Side-chain changes in a nanobody against a Gimesia Nif11 domain protein

The starting design is a nanobody modelled against a Nif11 domain-containing protein from Gimesia. Every structure and every effect on binding described here comes from computation, not measurement.

Target: MTEKSPDDYREPLSSEAIAALSEEVAELVESCRGIFDQDELAGVDHYLNHNEPEMAFEGLLIDLINANRVPDSFDSDQWKRIAQTAGLPAGGVFDEDIWNKFCIWLEEKQ

Starting nanobody: QVQLVESGGGLVQPGRSLRLSCAASGYNIDFYVMAWYRQAPGKQRELVASISEFYANRYADSVKGRFTISRDNGKNTVYLQMNSLKPEDTAVYYCNVRRYDYWGQGTQVTVSS

Predicted complex (target, then binder):
């Protein structure tokens, strides 16, 4: 048995799961529009509008971590659950270490 | 249908440079994350660098400051500029569209005196 690629592919979500994730991610993006201007969310909006909610969500996390800000009424358990649904613990597409960075960022920056 | 073709590999002495190219056909790379991976004999394939339209380029720690990923969307091509090459960089280098199972055939880089 050959060794697996370092970037193992995530199995695709069903169409129903993608639709559900898209709705959840869209709500989270809306909650962040007070933090970011349109240009800052261009990538997030692009992927959400092109049926790539996992990439949209990863991009949103990158933006929040870089800005070191959270929206009002931020529910970290909700965001962790959505990150898991998006497959980020297995590694992000933009940043393979995004899950670890997110968990550290939520706990402590030091 | 979809093809990724790597080129630019070769045998070079330590300290020298190479530039790898990955030409994509049948597939528009503009909004996707493109990556270079490498695999040395007996080791797992590892991410070397990645590039995207909207987010920062990523580099393995072992290549930071020496390698630069770039792309030319007009030519549908991704590049890897490899400076200050070391014997440890010896590997087959692969181009990949991250998230999908689209891989090139690889190009051999050998750094040896």
């Amino acid at each position: 048995m050959t060794e697996k690629s370092p970037d193992d592919y995530r199995e695709p979500l069903s169409s129903e799961a993608i639709a559900a994730l898209s709705e959840e991610v869209a709500e989270l993006v809306e909650s962040c529009r007070g933090i970011f201007d349109q240009d800052e969310l261009a990538g997030v909006d692009h992927y959400l509008n092109h049926n790539e909610p996992e990439m949209a969500f990863e991009g949103l996390l990158i933006d929040l971590i870089n800005a070191n800000r959270v929206p009002d009424s931020f529910d970290s358990d909700q965001w962790k659950r959505i990150a898991q649904t998006a497959g980020l613990p297995a590694g992000g597409v933009f940043d393979e270490d995004i899950w670890n960075k997110f968990c550290i960022w939520l706990e402590e920056k030091q | 249908q979809v093809q990724l073709v790597e080129s630019g590999g070769g045998l070079v002495q330590p300290g020298r440079s190479l530039r790898l190219s990955c030409a994509a056909s049948g597939y528009n790379i503009d909004f996707y994350v493109m990556a270079w991976y490498r695999q040395a004999p007996g080791k797992q394939r590892e991410l070397v660098a990645s590039i995207s339209e909207f987010y920062a380029n990523r580099y393995a720690d072992s290549v930071k400051g020496r390698f630069t990923i770039s792309r030319d969307n007009g030519k549908n091509t991704v590049y890897l500029q490899m400076n200050s090459l070391k014997p440890e960089d010896t590997a087959v280098y692969y181009c990949n569209v991250r998230r999908y199972d689209y891989w090139g055939q690889g190009t051999q880089v050998t750094v040896s005196s």

Residues are numbered sequentially along each chain, not by an antibody scheme. The binder's Phe31, in CDR1, and Phe54, in CDR2, lie against the target helix carrying His46 and Tyr47. Its Val33, Ser52 and Tyr55 gather around Phe94 in a target loop, while its Arg58, Arg98 and Arg99 pair with acidic target residues. Each mutant is compared with the reference, meaning the best design so far.

The first mutant changes the binder's Tyr55 to Trp and Asp101 to Asn. Tyr55 rests on the target's Gly59, Ile62 and Phe94, while Asp101 has no steady partner. The pair is predicted to improve binding and becomes the reference. In a shifted pose, Trp55 keeps those contacts, reaches the target's Gly43, Val44 and Tyr47, and hydrogen-bonds to its Asp63. The binder's Asn101 meets the target's Tyr9. The larger ring probably fills the space between helices better, though either substitution could contribute.

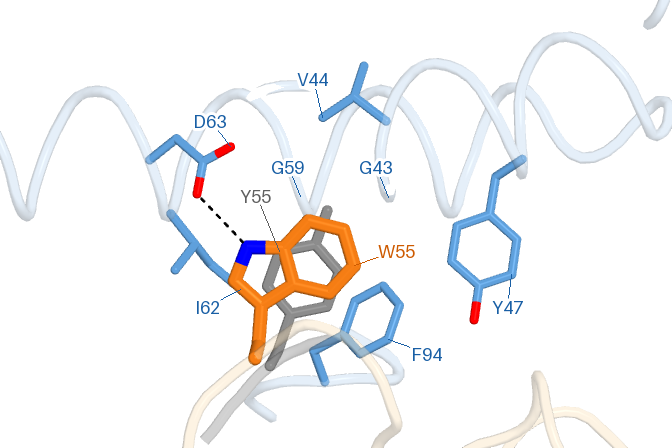
Tyr55 to Trp near the target's Tyr47, Ile62, Asp63 and Phe94, with the old side chain gray, the new one orange and target residues blue. Dashes in these pictures mark polar contacts in a single prediction; the text counts only contacts that most of the models share.

Next, binder Val33 to Met comes with Ser50 to Asn. Val33 sits against the target's Val93 and Phe94, and Ser50 only grazes Phe94. Binding is predicted to diminish sharply, and the model cannot place the nanobody with confidence. Both replacements are larger, so crowding at this loop is a plausible cause.

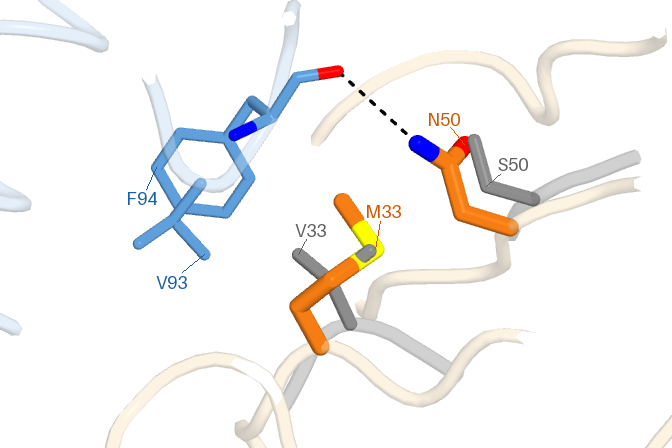
Val33 to Met and Ser50 to Asn beside the target's Val93 and Phe94.

Another mutant takes the binder's Phe54 to Glu and Arg99 to Ile. Phe54 covers the target's Ala42, Gly43, His46 and Tyr47. Arg99 forms salt bridges with the target's Glu52 and Glu54 and leans on its Met55. The combination is predicted to be very harmful, and no reliable pose emerges. Trading a ring for a carboxylate and removing a positive charge could each be costly on this acidic target.

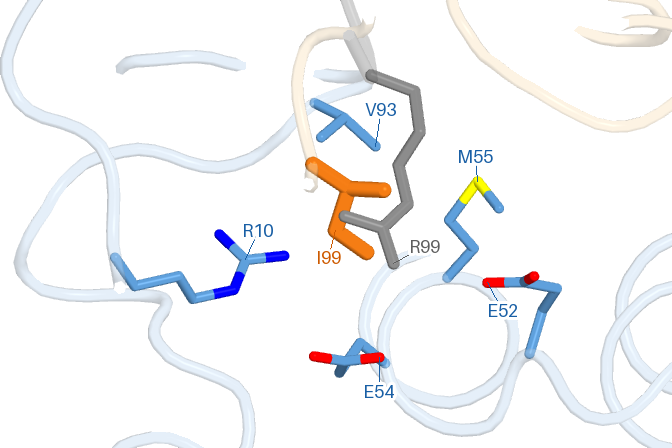
Arg99 to Ile near the target's Glu52, Glu54 and Met55.

In CDR2, Trp55 to His is paired with Arg58 to Met. Trp55 spans the target surface from Gly43 to Phe94, and Arg58 forms a salt bridge with the target's Asp95, close to the like charge of its Lys101. These substitutions are predicted to impair binding severely, leaving the pose uncertain. Histidine offers less surface and methionine has no charge, so the design may lose packing and an ion pair together.

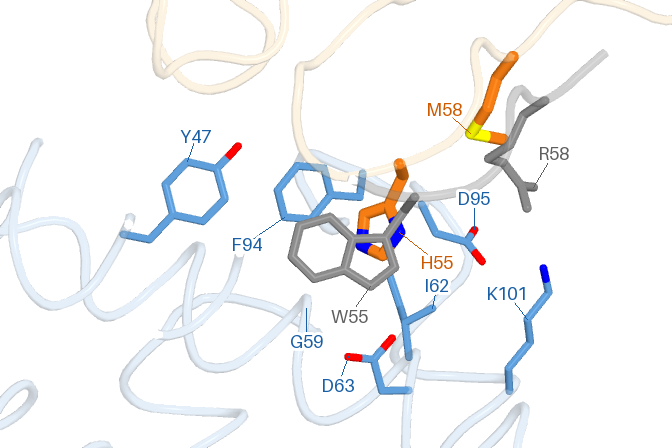
Trp55 to His and Arg58 to Met near the target's Tyr47, Ile62, Phe94 and Asp95.

The binder's Phe31 to Leu is then tried with Ser52 to Gly. Phe31 lies on the target's His46 and makes a backbone hydrogen bond to its Tyr47, while Ser52 touches its Phe94. The mutant is predicted to diminish binding. Leu31 preserves the old contacts and adds the target's His50, but Gly52 has no steady partner, and the binder's Arg98 loses its bond to the target's Gly92. A gap beside Phe94 or the missing ring could be responsible.

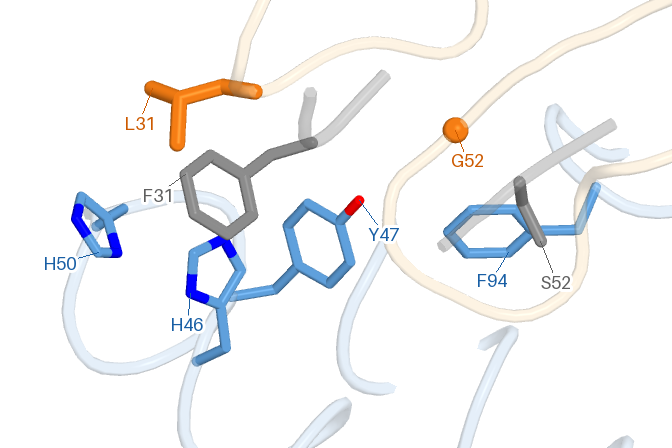
Phe31 to Leu and Ser52 to Gly near the target's His46, Tyr47, His50 and Phe94.

Binder Phe54 to Leu and Tyr100 to Phe follow. Phe54 covers the target helix around Gly43, whereas Tyr100 only brushes the target's Glu52. Together they are predicted to be highly harmful, with no dependable placement of the binder. Leucine is still hydrophobic, so a flat ring may be what suits this helix, although the lost tyrosine hydroxyl may also matter.

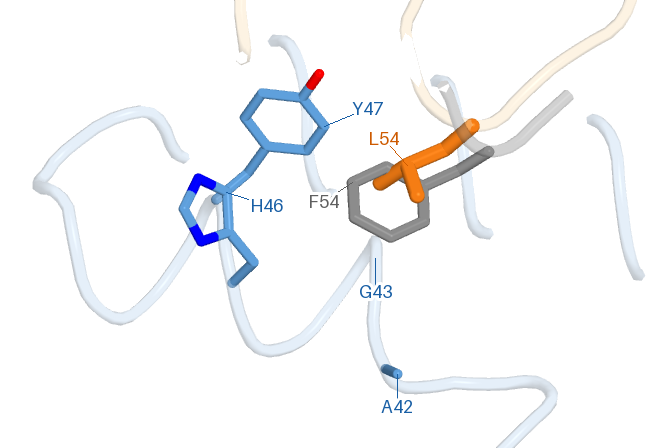
Phe54 to Leu by the target's Ala42, Gly43, His46 and Tyr47.

The next mutant combines binder Asp30 to Glu with Arg98 to Lys. Asp30 has no stable contact, and Arg98 touches the target's Val93 and hydrogen-bonds to its Gly92 backbone. This pair is predicted to boost binding and is carried forward. Lys98 still touches Val93, bonds to that residue's backbone and gains a salt bridge with the target's Glu96. The binder's Leu47 also reaches Glu96, and its Trp55 bonds to the target's Gly59 backbone. Since Glu30 makes no steady contact, the lysine's fit along the loop is the likelier explanation.

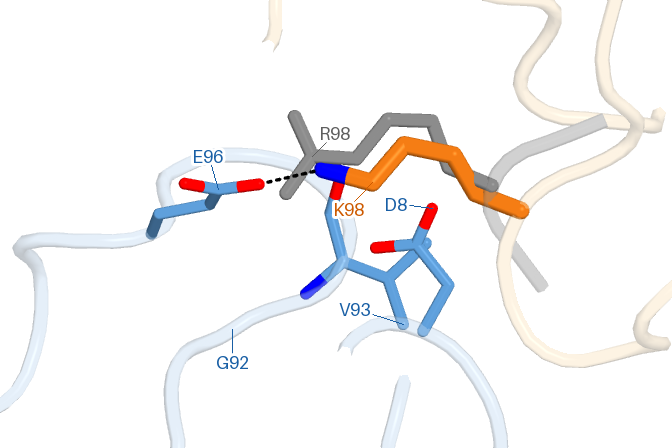
Arg98 to Lys near the target's Gly92, Val93 and Glu96.

In CDR1, Phe31 to Asn accompanies Val33 to Ile. The old residues meet the target's His46 and Tyr47, and its Val93 and Phe94, respectively. Binding is predicted to be greatly impaired. Ile33 keeps its neighbors and adds the target's Met55, but Asn31 scarcely reaches the helix. Weaker packing at position 31 is a likely cause, and the extra bulk at 33 may add to it.

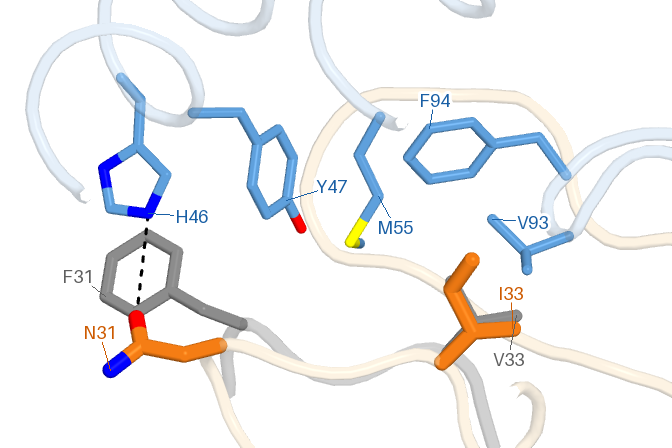
Val33 to Ile and Phe31 to Asn near the target's His46, Tyr47, Met55, Val93 and Phe94.

Binder Ser52 to Pro and Phe54 to Lys alter residues resting on the target's Phe94 and on its helix around Gly43, respectively. They are predicted to diminish binding steeply. The pose moves, with Pro52 still on Phe94 and Lys54 bonding to the target's Glu40 backbone and pairing with its Asp63. These polar contacts apparently do not make up for the ring's packing, and proline may also strain the loop.

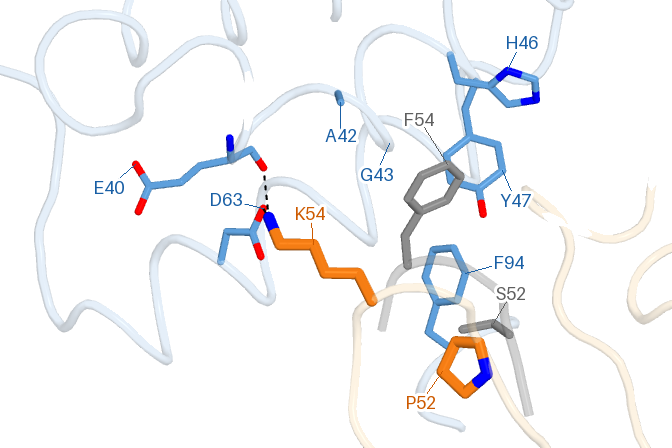
Phe54 to Lys and Ser52 to Pro near the target's Glu40, His46, Tyr47, Asp63 and Phe94.

Now the binder's Phe31 goes to Tyr and Arg99 to Phe. Phe31 contacts the target's His46 and Tyr47. Arg99 pairs with the target's Glu52 and Glu54 and touches its Met55 and Val93, but lies near its positively charged Arg10. The substitutions are predicted to be harmless but no real help, so the reference stands. Tyr31 reproduces the old contacts, and Phe99 lies against the target's Arg10, Met55 and Val93. Packing and relief from repulsion may offset the lost salt bridges.

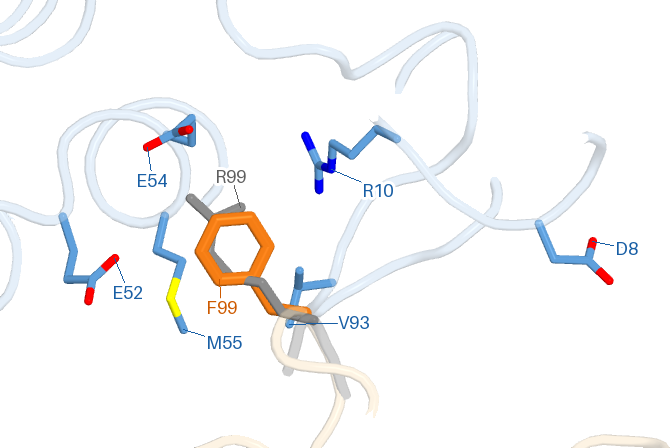
Arg99 to Phe among the target's Arg10, Glu52, Glu54, Met55 and Val93.

Binder Phe31 to Asn returns, this time with Phe54 to Gly. Both rings lie on the target's His46, with Phe54 extending to Ala42, Gly43 and Tyr47. The result is predicted to be very harmful. In a displaced pose, Asn31 hydrogen-bonds to His46 and touches the target's His50, while Gly54 barely meets Gly43. The binder's Glu53 moves onto the helix, but its Trp55 leaves the target's Ile62. The rings probably help hold the nanobody in register.

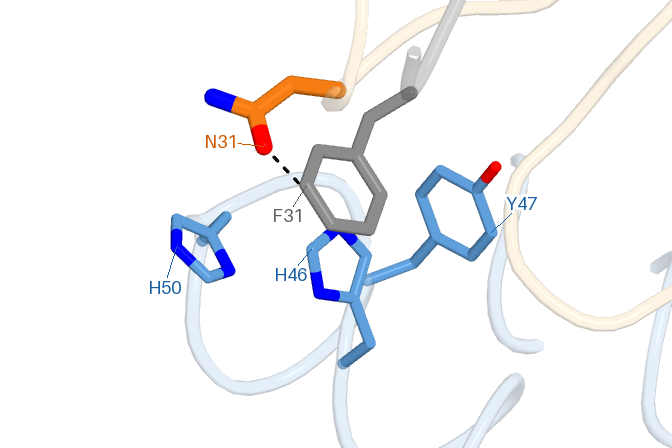
Phe31 to Asn near the target's His46, Tyr47 and His50.

Binder Phe31 to Pro is combined with Tyr100 to Phe. Phe31 rests on the target's His46, and in this reference Tyr100 hydrogen-bonds to the target's Glu52. The mutant is predicted to impair binding heavily. Pro31 retains the backbone bond to the target's Tyr47 but loses His46, and Phe100, lacking a hydroxyl, has no steady contact. This suggests that the backbone bond cannot compensate for the missing side-chain interactions.

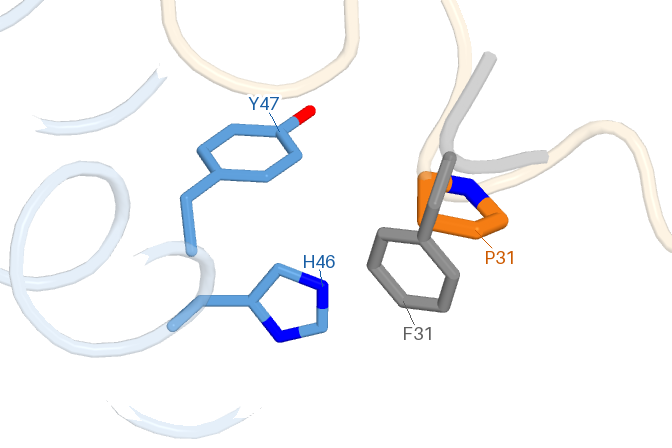
Phe31 to Pro beside the target's His46 and Tyr47.

Binder Val33 to Phe and Arg58 to Val both face one target loop, where Val33 touches Val93 and Phe94, and Arg58 pairs with Asp95. A large drop in binding is predicted, and the model finds no convincing arrangement. A ring may be too big for position 33, and valine cannot replace the salt bridge.

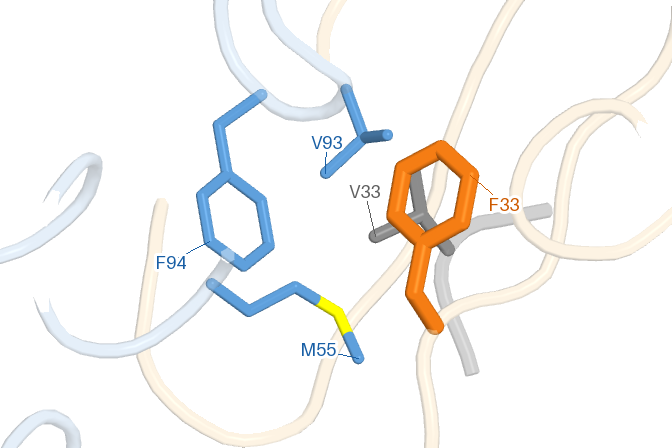
Val33 to Phe near the target's Met55, Val93 and Phe94.

Asn28 to Asp and Tyr32 to Glu change CDR1 residues that have no steady contact with the target. The pair is predicted to be helpful and becomes the new reference. Neither new residue gains a partner, and some contacts elsewhere disappear, including the salt bridge from the binder's Arg99 to the target's Glu54. The contacts do not explain this result.

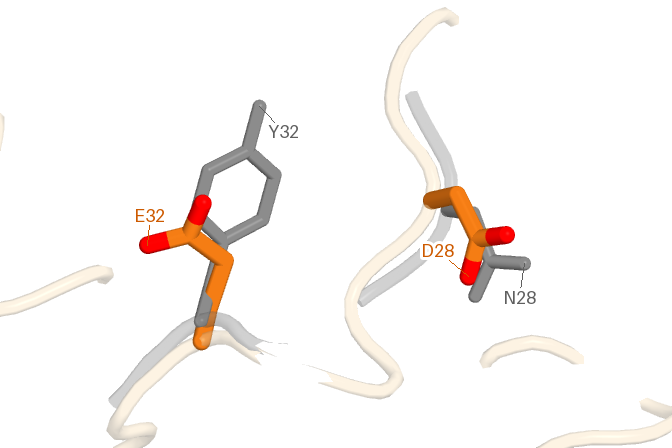
Tyr32 to Glu and Asn28 to Asp, with no target residue near enough to draw.

The binder's Phe31 to Thr is tried with Ser52 to Gly, again changing residues that touch the target's His46, Tyr47 and Phe94. This is predicted to diminish binding markedly. The pose shifts, Thr31 meets only the target's His50, and Gly52 has no steady partner. The binder's Lys98 also loses its salt bridge with the target's Glu96. Leucine fared less badly alongside Gly52, in an earlier reference, which hints that position 31 needs nonpolar bulk.

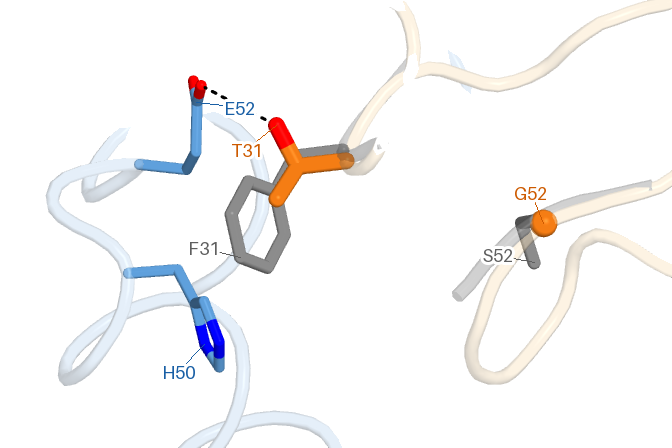
Phe31 to Thr and Ser52 to Gly, with the old binder laid onto the new pose and the target's His50 and Glu52 drawn.

Binder Trp55 to Arg comes with Arg99 to Gly. Trp55 contacts the target's Gly43, Val44, Tyr47, Gly59, Ile62, Asp63 and Phe94, while Arg99 holds its Glu52 and Met55. The substitutions are predicted to be strongly harmful. In an altered pose, Arg55 forms a salt bridge with Asp63 but packs only against Gly59 and Phe94. Gly99 makes just a backbone bond to the target's Arg10, and the binder's Arg58 loses the target's Asp95. Reduced packing at both positions probably outweighs the new ion pair.

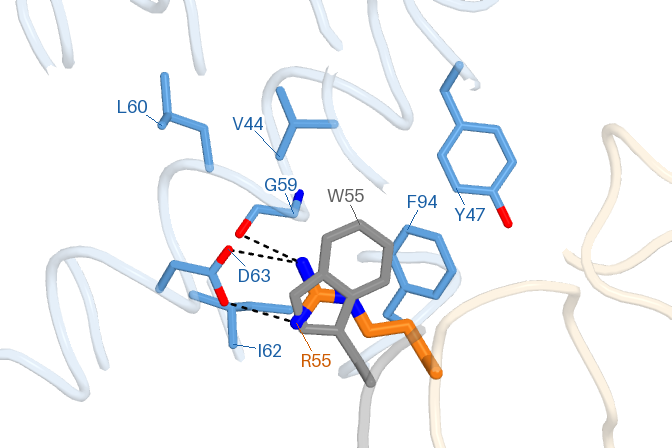
Trp55 to Arg among the target's Val44, Tyr47, Gly59, Ile62, Asp63 and Phe94.

The best design carries Asn28 to Asp, Asp30 to Glu, Tyr32 to Glu, Tyr55 to Trp, Arg98 to Lys and Asp101 to Asn. It has a confidently modelled interface and is predicted to bind far better than the start.

Final nanobody: QVQLVESGGGLVQPGRSLRLSCAASGYDIEFEVMAWYRQAPGKQRELVASISEFWANRYADSVKGRFTISRDNGKNTVYLQMNSLKPEDTAVYYCNVKRYNYWGQGTQVTVSS

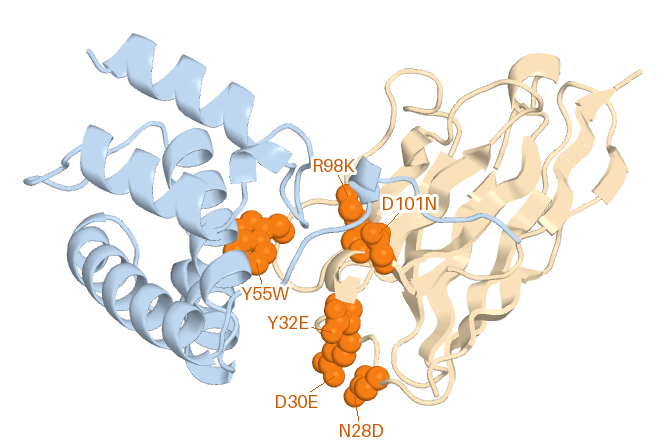
The final complex, with the target pale blue, the binder pale orange and side chains that differ from the start as orange spheres.

Because the substitutions came in pairs, preferences at single positions are inferences. The predictions favor an aromatic core on the binder: Phe or Tyr at 31 against the target's His46, Phe54 across the same helix, and Trp55 reaching from the target's Tyr47 to its Ile62, Asp63 and Phe94. Beside the target's Val93 and Phe94, they favor keeping the binder's compact Val33 and Ser52.

Around that core, they favor binder Arg58 facing the target's Asp95 and binder Lys98 facing its Glu96. Binder position 99 appears to accept Arg or Phe against the target's Met55, and acidic residues are accommodated at 28, 30 and 32, outside the contact surface. The changes to avoid, on these predictions, are enlarging binder position 33, putting glycine at 52 or 99, removing the Tyr100 hydroxyl, and exchanging the core rings for smaller or charged side chains, even when a new salt bridge forms.